The target was the FeS cluster biogenesis domain-containing protein from Saccharibacillus.

Target sequence: MSLTMRVSPEAQALLQQKFDGRPGYLRVAYDNEGCGCSLSGAIALWIVDEQKTSDLDIASDSGIPFIVDRNDAVYFDENLSITISGFDKSSVRLASDGQSYGSSIPLEDRRDAARISS

Starting minibinder: PNWYKANFKPEKEVRKNLRLILLTFLEEAEARGLEEAKRKARRKAFTLRSLINQGRLGSPEFREAFQEFGEFVEKNASEKTIRLLRKMIEN

Predicted starting complex, target first:
Amino acid sequence: MSLTMRVSPEAQALLQQKFDGRPGYLRVAYDNEGCGCSLSGAIALWIVDEQKTSDLDIASDSGIPFIVDRNDAVYFDENLSITISGFDKSSVRLASDGQSYGSSIPLEDRRDAARISS
Amino acid sequence: PNWYKANFKPEKEVRKNLRLILLTFLEEAEARGLEEAKRKARRKAFTLRSLINQGRLGSPEFREAFQEFGEFVEKNASEKTIRLLRKMIEN
């Protein structure tokens, strides 16, 4: 399986601002992963500290290390894109050539704030 | 009786079956060069997975979508693949 992610310049700036100069991976995730609270079951982008053994890399020339759980990867087309959406330019859209996965994808930092790289 | 029915099944089993059906279909479609069928299958499966995540497993909306997905797979997959799926899912 060979997934790719293209990131618009505006989206790249937004994502890099959210990384805030700290290392991490950007996971394409389902919102209720590992939680019994399935009422909001939507696609999200999570900044995380580490890859899981089940994560697949999503190739990108953006410099952002995208990942996705192999069990979720099958639901996505292979050529993905992230762009900015909304008038305030604070939302991101995840899509492929033939499908949208969401026009207001939540972008959440799930990294441990106490973890400090020495 | 439809091998792809979700009625009265736990959410975890429905998630597993959906992934299994999609993966098995995509492997056959890839081998046969059926690019449009692959895209349609992914779109239908994505809708189902999203409905499950929204807690809509028992909804009429989900039942209709799953019926459409199952019928799409039956129409486009070989009989050997459909028999394999029935065996794997009904066990």
């Amino acid at each position: 399986m060979s997934l790719t992610m293209r990131v618009s310049p505006e989206a790249q700036a937004l994502l890099q601002q959210k990384f805030d100069g700290r290392p991490g991976y950007l996971r394409v995730a389902y919102d209720n992963e590992g939680c019994g609270c399935s009422l909001s079951g939507a696609i999200a982008l999570w900044i995380v500290d580490e890859q899981k053994t089940s994560d697949l890399d999503i190739a990108s020339d953006s410099g952002i290390p995208f990942i996705v759980d192999r069990n979720d990867a099958v639901y996505f087309d292979e050529n993905l894109s992230i762009t900015i959406s909304g008038f305030d330019k604070s939302s991101v859209r995840l899509a492929s050539d033939g499908q949208s996965y969401g026009s207001s994808i939540p972008l959440e930092d799930r990294r441990d704030a106490a973890r400090i790289s020495s | 009786p439809n091998w792809y029915k979700a009625n009265f099944k736990p959410e975890k089993e429905v998630r597993k079956n959906l992934r299994l059906i999609l993966l098995t279909f995509l492997e056959e479609a890839e081998a046969r060069g059926l690019e449009e069928a692959k895209r349609k299958a992914r779109r239908k499966a994505f809708t189902l997975r999203s409905l499950i995540n929204q807690g809509r497993l028992g909804s009429p909306e989900f039942r209709e979508a799953f019926q459409e997905f199952g019928e799409f797979v039956e129409k486009n997959a070989s009989e050997k693949t459909i028999r394999l799926l029935r065996k794997m899912i009904e066990n």

All the structures and outcomes here were computed, and none was measured.

Step 1 was R19V, in the binder's first helix, where the arginine lay against target N71 and hydrogen-bonded both to it and, through a backbone contact, to target Y75. For the R19V variant, the predicted strength of binding stayed about the same, so the starting design remained the current lead. The valine gave up those bonds and rested against Y75. Either the polar contacts were worth little, or the new nonpolar contact made up for them.

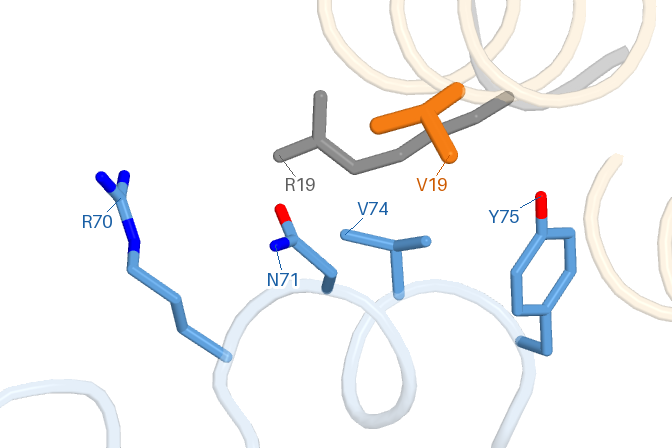
R19V with target R70, N71, V74 and Y75, showing the old side chain in gray, the new one in orange and the target residues in blue. Each close-up shows one of several predicted models, with close polar atoms joined by dashes; some don't hold up in repeat predictions, and the text doesn't count them.

Step 2 was A45S+G55L. Binder A45, in the second helix, sat against target Y75, while G55, in a loop, had no consistent contact with the target. Against the current lead, the pair's predicted binding was far weaker, and it was dropped. The variant could not be placed on the target with confidence. A hydroxyl might have been unwelcome where a methyl group met the ring, or the loop might have needed glycine's flexibility, but the two effects could not be separated.

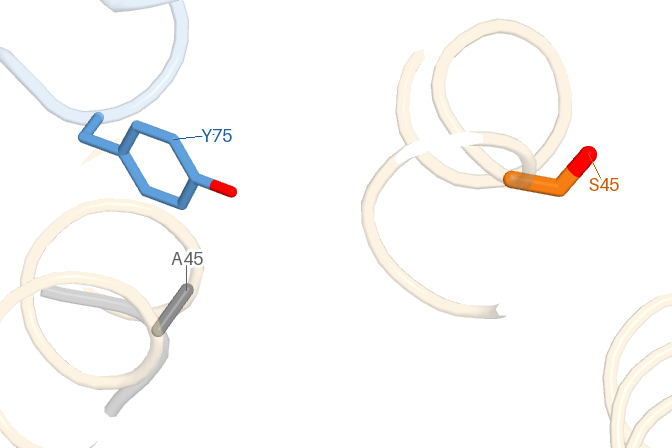
A45S beside target Y75, with the variant laid onto the earlier design's pose.

Step 3, L23A, shortened a first-helix leucine that only grazed target V74. It was best thought of as a neutral mutation for predicted binding, and the current lead stood. The alanine grazed V74 too, although binder R19 lost its backbone hydrogen bond to target Y75. The outer carbons of the leucine apparently contributed little at this edge of the interface.

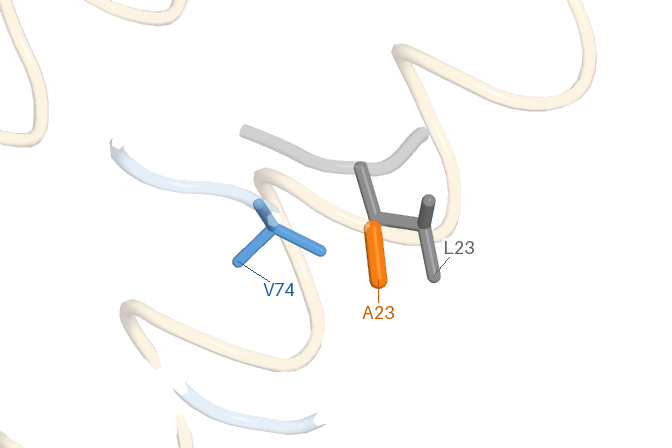
L23A next to target V74.

Step 4 was L18Y, at a first-helix leucine that packed against target Y75. The L18Y form was predicted to grip the target far less tightly and was not kept. No reliable bound arrangement emerged, so there were no new contacts to inspect. My reading was that a long, rigid aromatic side chain fitted poorly in the space leucine had occupied beside Y75.

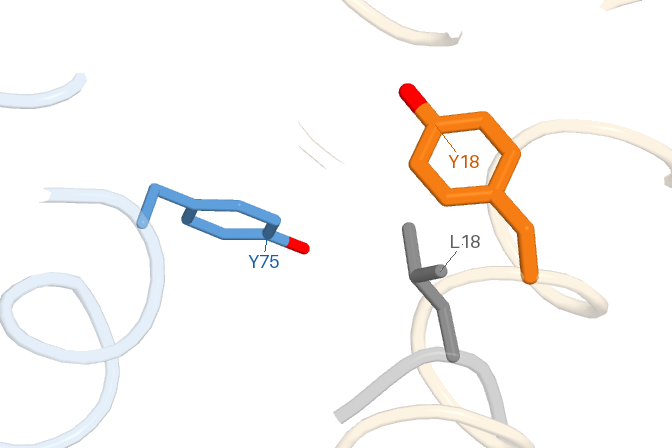
L18Y next to target Y75.

Step 5, R42L, replaced a second-helix arginine that formed a salt bridge with target E78. Relative to the current lead, modelled binding deteriorated sharply, and the arginine stayed. The binder's position on the target became uncertain. Leucine could offer a carboxylate neither a positive charge nor a side-chain hydrogen bond, which suggested that the salt bridge had helped hold this helix in place.

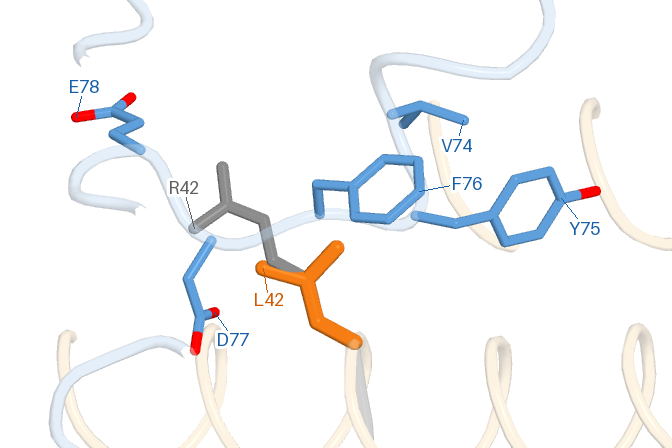
R42L with target V74, Y75, F76, D77 and E78, the variant superimposed on the earlier design's pose.

Step 6 was Q54L, at the end of the second helix, where the glutamine made only glancing contact with target L39 and G41. The computed verdict on binding was favorable, and this variant became the current lead. The leucine settled against target G36, and neighboring binder N53 gained a hydrogen bond to the backbone of target D31. Glycine leaves its backbone accessible, so a nonpolar side chain could plausibly lie close to that loop and steady this end of the helix.

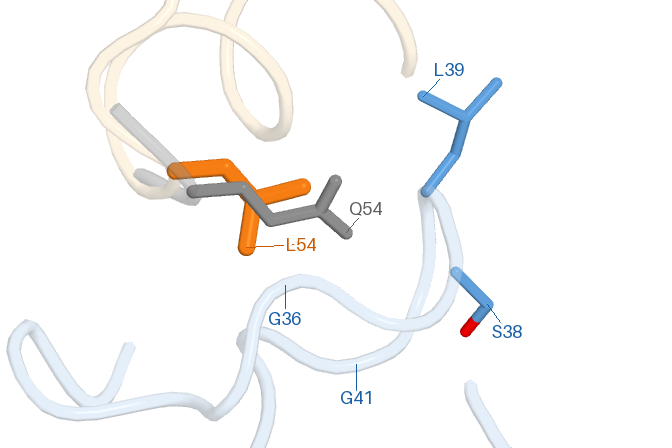
Q54L among target G36, S38, L39 and G41.

Step 7, made on the Q54L background, was R49F. This second-helix arginine lay against target Y30 and Y75 and formed a salt bridge with target D72. For the R49F variant, the predicted strength of binding shrank drastically, and it was discarded. There was no trustworthy pose to examine. A phenyl ring might seem a good partner for two tyrosines, but it could not pair with D72, and its shape may have been a poor substitute as well.

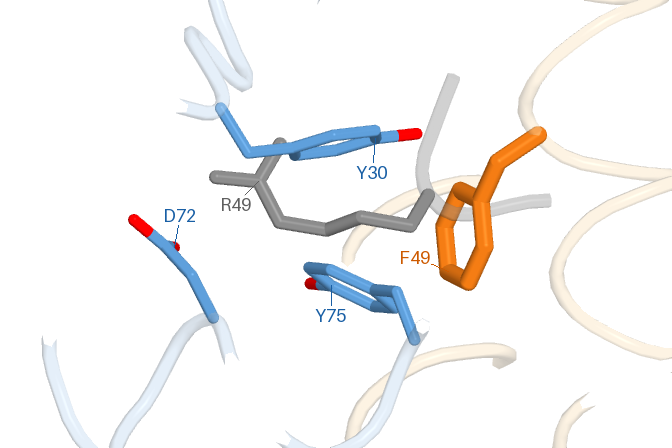
R49F with target Y30, D72 and Y75.

Step 8 was R49Q, replacing the same arginine and its contacts with target Y30, Y75 and D72. Compared with the current lead, R49Q came out far weaker in predicted binding, so R49 was retained. Again the binder found no convincing placement. Glutamine can donate hydrogen bonds, but it is shorter and uncharged. Taken with R49F, this suggested that the site needed arginine's combination of reach, charge and a flat group that can lie against aromatic rings.

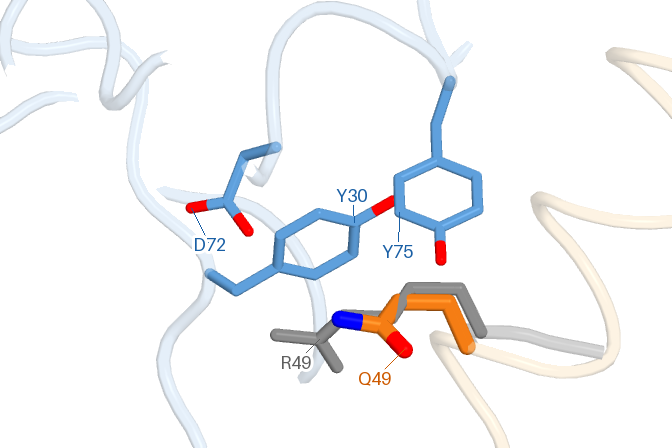
R49Q with target Y30, D72 and Y75.

Step 9, A45M, lengthened the small side chain that sat against target Y75. It amounted to a large downgrade in predicted binding and was not carried forward. The methionine still touched Y75, but binder L18 lost its contact with that ring, binder R42 lost its salt bridge to target E78, and binder N53 came away from target Y30. Losses spread so widely suggested that the extra bulk had wedged the two surfaces apart.

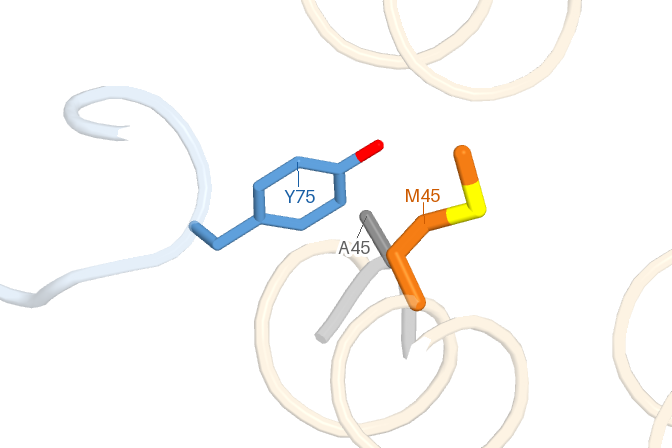
A45M beside target Y75.

Step 10 combined two second-helix mutations, R39N+A45K. Binder R39 had only brushed target D77 and G98, while A45 rested on target Y75. This form was predicted to hold the target much less tightly, leaving the current lead in place. No dependable pose was obtained. Given A45M, I suspected the long, charged lysine of crowding Y75, but R39N was not tested alone and could have contributed.

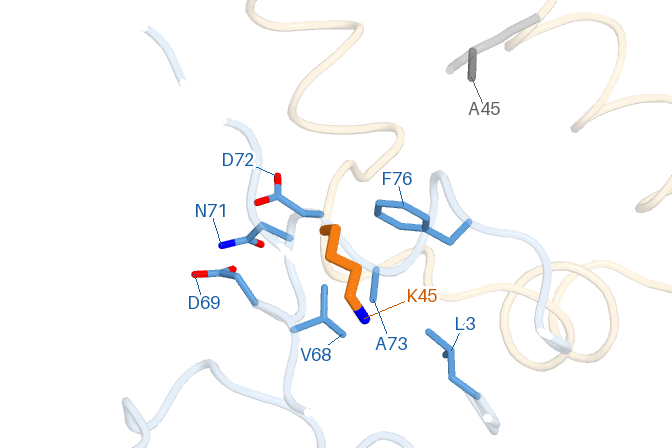
A45K with target L3, V68, D69, N71, D72, A73 and F76, the variant overlaid on the earlier design's pose.

Step 11 was K12E, a charge reversal at a first-helix position with no steady target contact. Relative to the current lead, predicted binding improved, and K12E joined Q54L in the design. The glutamate had no lasting contact with the target either, so the contacts did not explain the gain. An effect on the binder's overall charge or helix stability was possible, but that was only a guess.

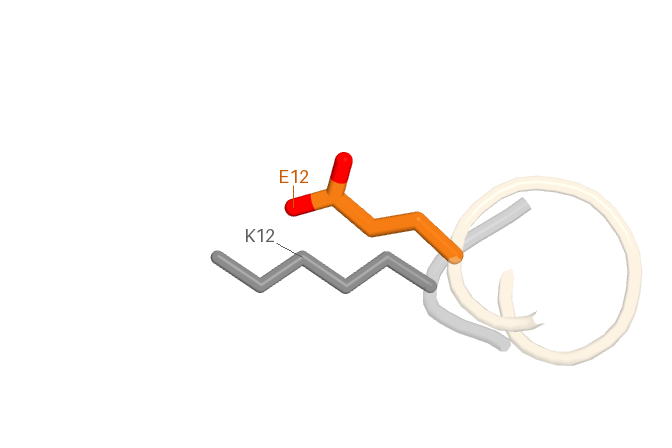
K12E, with no target residue near enough to be drawn.

Step 12 was L34D+N53A. Binder L34 sat in a loop without a regular partner on the target, whereas N53 leaned on target Y30 and hydrogen-bonded to the backbone of target D31. When its effect on binding was computed, the call was favorable, and both mutations entered the current lead. D34 made no steady target contact, and A53 kept the Y30 contact without the hydrogen bond, which was evidently dispensable. Alanine's preference for helices could have helped, as could a polar residue in the loop, but neither mutation could be credited separately.

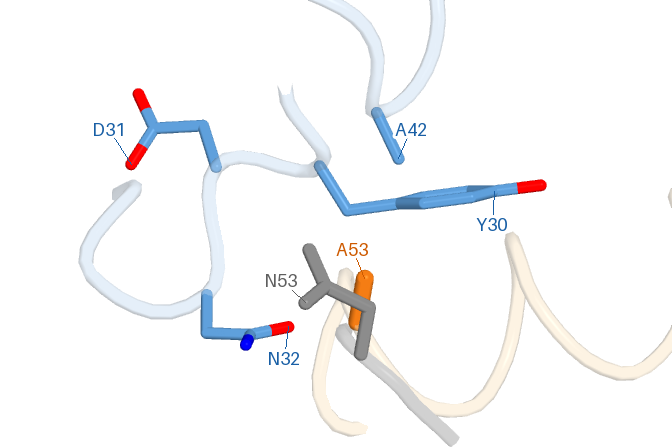
N53A with target Y30, D31, N32 and A42.

Step 13, A53L, changed the newly installed alanine that touched target Y30. For the A53L variant, the expected strength of binding fell, and alanine was kept. The leucine reached target Y30, D31 and A42, and binder F46 and S50 gained hydrogen bonds to Y30, but binder L54 lost its contact with A42. The larger side chain may have displaced its neighbor and shifted the end of the helix. More contacts did not mean a better predicted interface here.

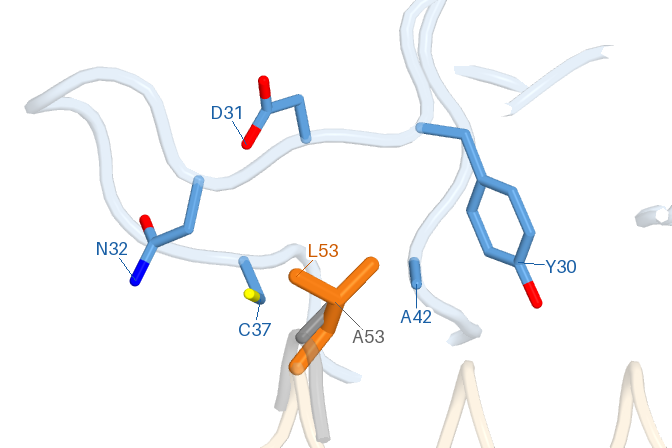
A53L with target Y30, D31, N32, C37 and A42.

Step 14 was R15G+R56Y. Binder R15, in the first helix, barely reached target Y75, and R56, in a loop, hydrogen-bonded to the backbone of target G36. Set against the current lead, the pair was weaker in predicted binding and was set aside. G15 still skimmed Y75 and Y56 still bonded to G36, so the contacts offered no clear explanation. Glycine might have loosened the helix, or losing two positive charges might have mattered near a site with several acidic residues.

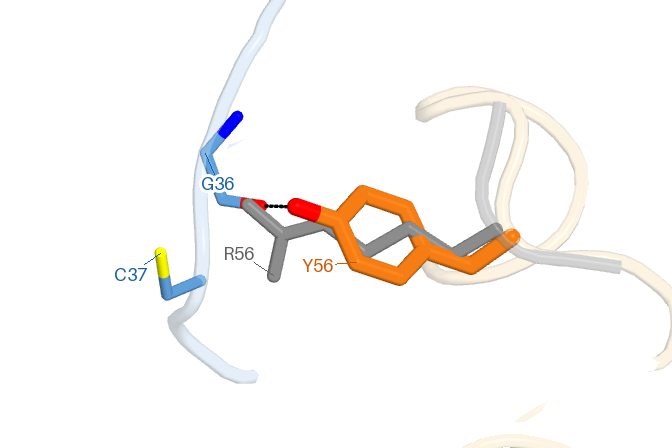
R56Y beside target G36 and C37.

Step 15 was F46L, at a second-helix phenylalanine nestled among target Y30, I43, F76 and Y101. It counted as a downgrade to modelled binding, so F46 stayed. The leucine kept Y30 and Y101 but no longer reached I43 or F76. Being hydrophobic was apparently not enough, and this largely aromatic pocket seemed to need the full ring to fill it.

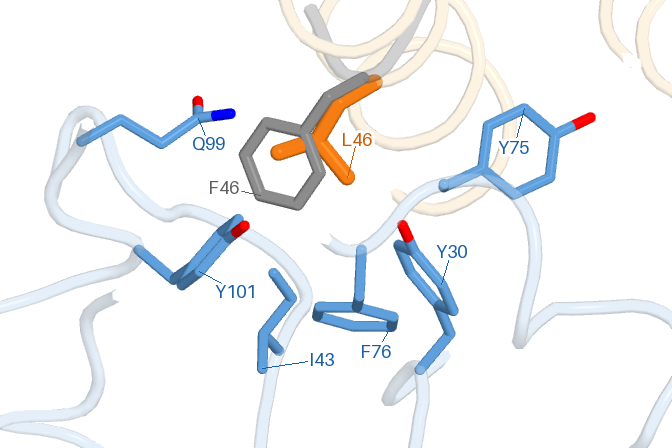
F46L among target Y30, I43, Y75, F76, Q99 and Y101.

Step 16 was L18Y+A53K, changing the leucine against target Y75 and the alanine against target Y30. This form was predicted to grip far less tightly and was rejected. Y18 both touched and hydrogen-bonded to Y75, and K53 stayed on Y30. Binder K38 gained a salt bridge to target E78 and binder L51 met target L39, while binder R19 lost its backbone hydrogen bond to Y75. Since L18Y alone had been very costly on the starting design, it was the likelier cause, though the lysine's share was unknown.

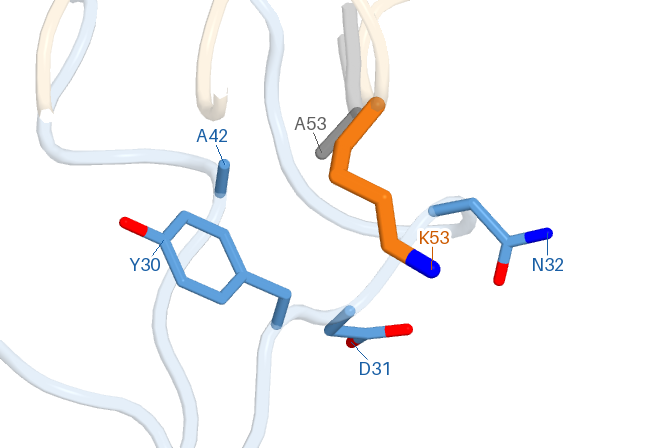
A53K with target Y30, D31, N32 and A42.

Step 17, A45I, put a branched side chain where alanine met target Y75. Relative to the current lead, computed binding deteriorated severely, and alanine remained. The isoleucine touched Y75 and binder L51 picked up target L39, but binder L18 lost its packing against Y75, R19 its backbone hydrogen bond to Y75, and R42 its salt bridge to target E78. The L18 and R42 losses echoed A45M, supporting the idea that the helix had to approach Y75 very closely.

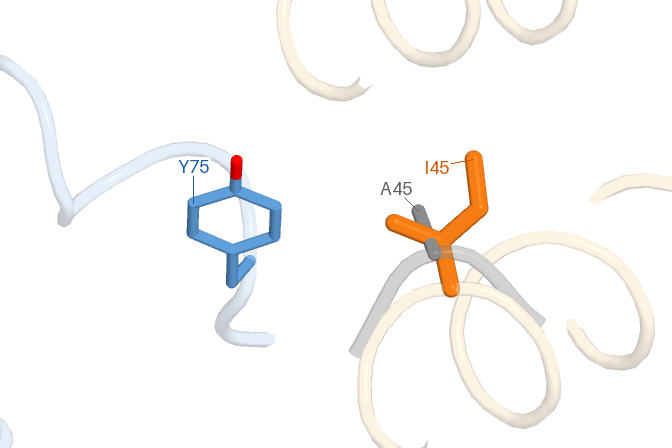
A45I beside target Y75.

Step 18 was L18F, again at the leucine lying against target Y75. The prediction for binding was unfavorable, and the current lead was unchanged. The phenylalanine maintained contact with Y75, but binder R19 lost its backbone hydrogen bond to that residue. The penalty was milder than for tyrosine, albeit on a different background. I inferred that the ring itself was awkward here, and that tyrosine's hydroxyl might have added to the problem.

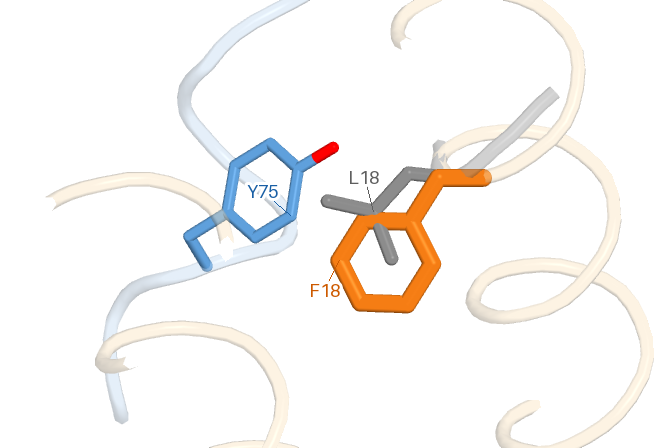
L18F next to target Y75.

Step 19 was L23I, at a leucine that in the current lead rested against target V74. For the L23I variant, the predicted strength of binding held about level, and leucine was left in place. The isoleucine made the same contact with V74. Along with the earlier L23A result, this pointed to a position that tolerated nonpolar side chains of different sizes and shapes.

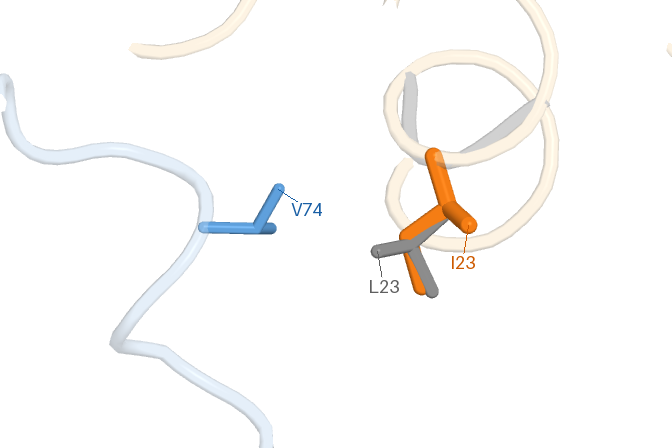
L23I next to target V74.

The best design overall was K12E+L34D+N53A+Q54L, which ranked far above the starting design in predicted binding and had a confidently modelled interface.

Its sequence: PNWYKANFKPEEEVRKNLRLILLTFLEEAEARGDEEAKRKARRKAFTLRSLIALGRLGSPEFREAFQEFGEFVEKNASEKTIRLLRKMIEN

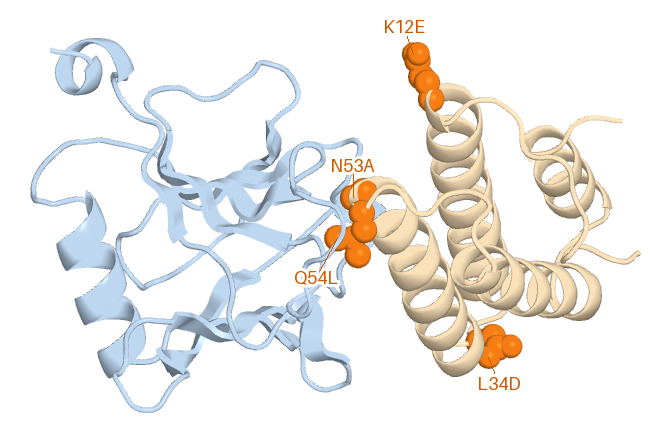
The whole final complex, with the target in pale blue, the binder in pale orange and the side chains that differ from the start as orange spheres.

Taken together, the predictions favored a binder whose second helix carried three large side chains: R42 to pair with target E78, F46 to fill the pocket formed by target Y30, I43, F76 and Y101, and R49 to lie against target Y30 and Y75 while pairing with D72. Each uncharged replacement tried for those arginines was very costly, and trimming the phenylalanine to leucine also hurt. Around target Y75, the predictions favored a close fit, with alanine at binder position 45 and leucine at 18, so bulk at 45 and aromatic rings at 18 were the things to avoid. Binder L22 also lay against target V74 and Y75, but it was never varied.

At the end of the second helix, the favored arrangement was alanine rather than leucine at 53, against target Y30, and leucine at 54, against target G36 and A42, followed by binder R56 bonding to the G36 backbone. Binder positions 19 and 23 tolerated the nonpolar substitutions tried. Away from the contacts, the preferred design carried E12 and D34, the first for reasons the structure did not reveal and the second tested only together with A53.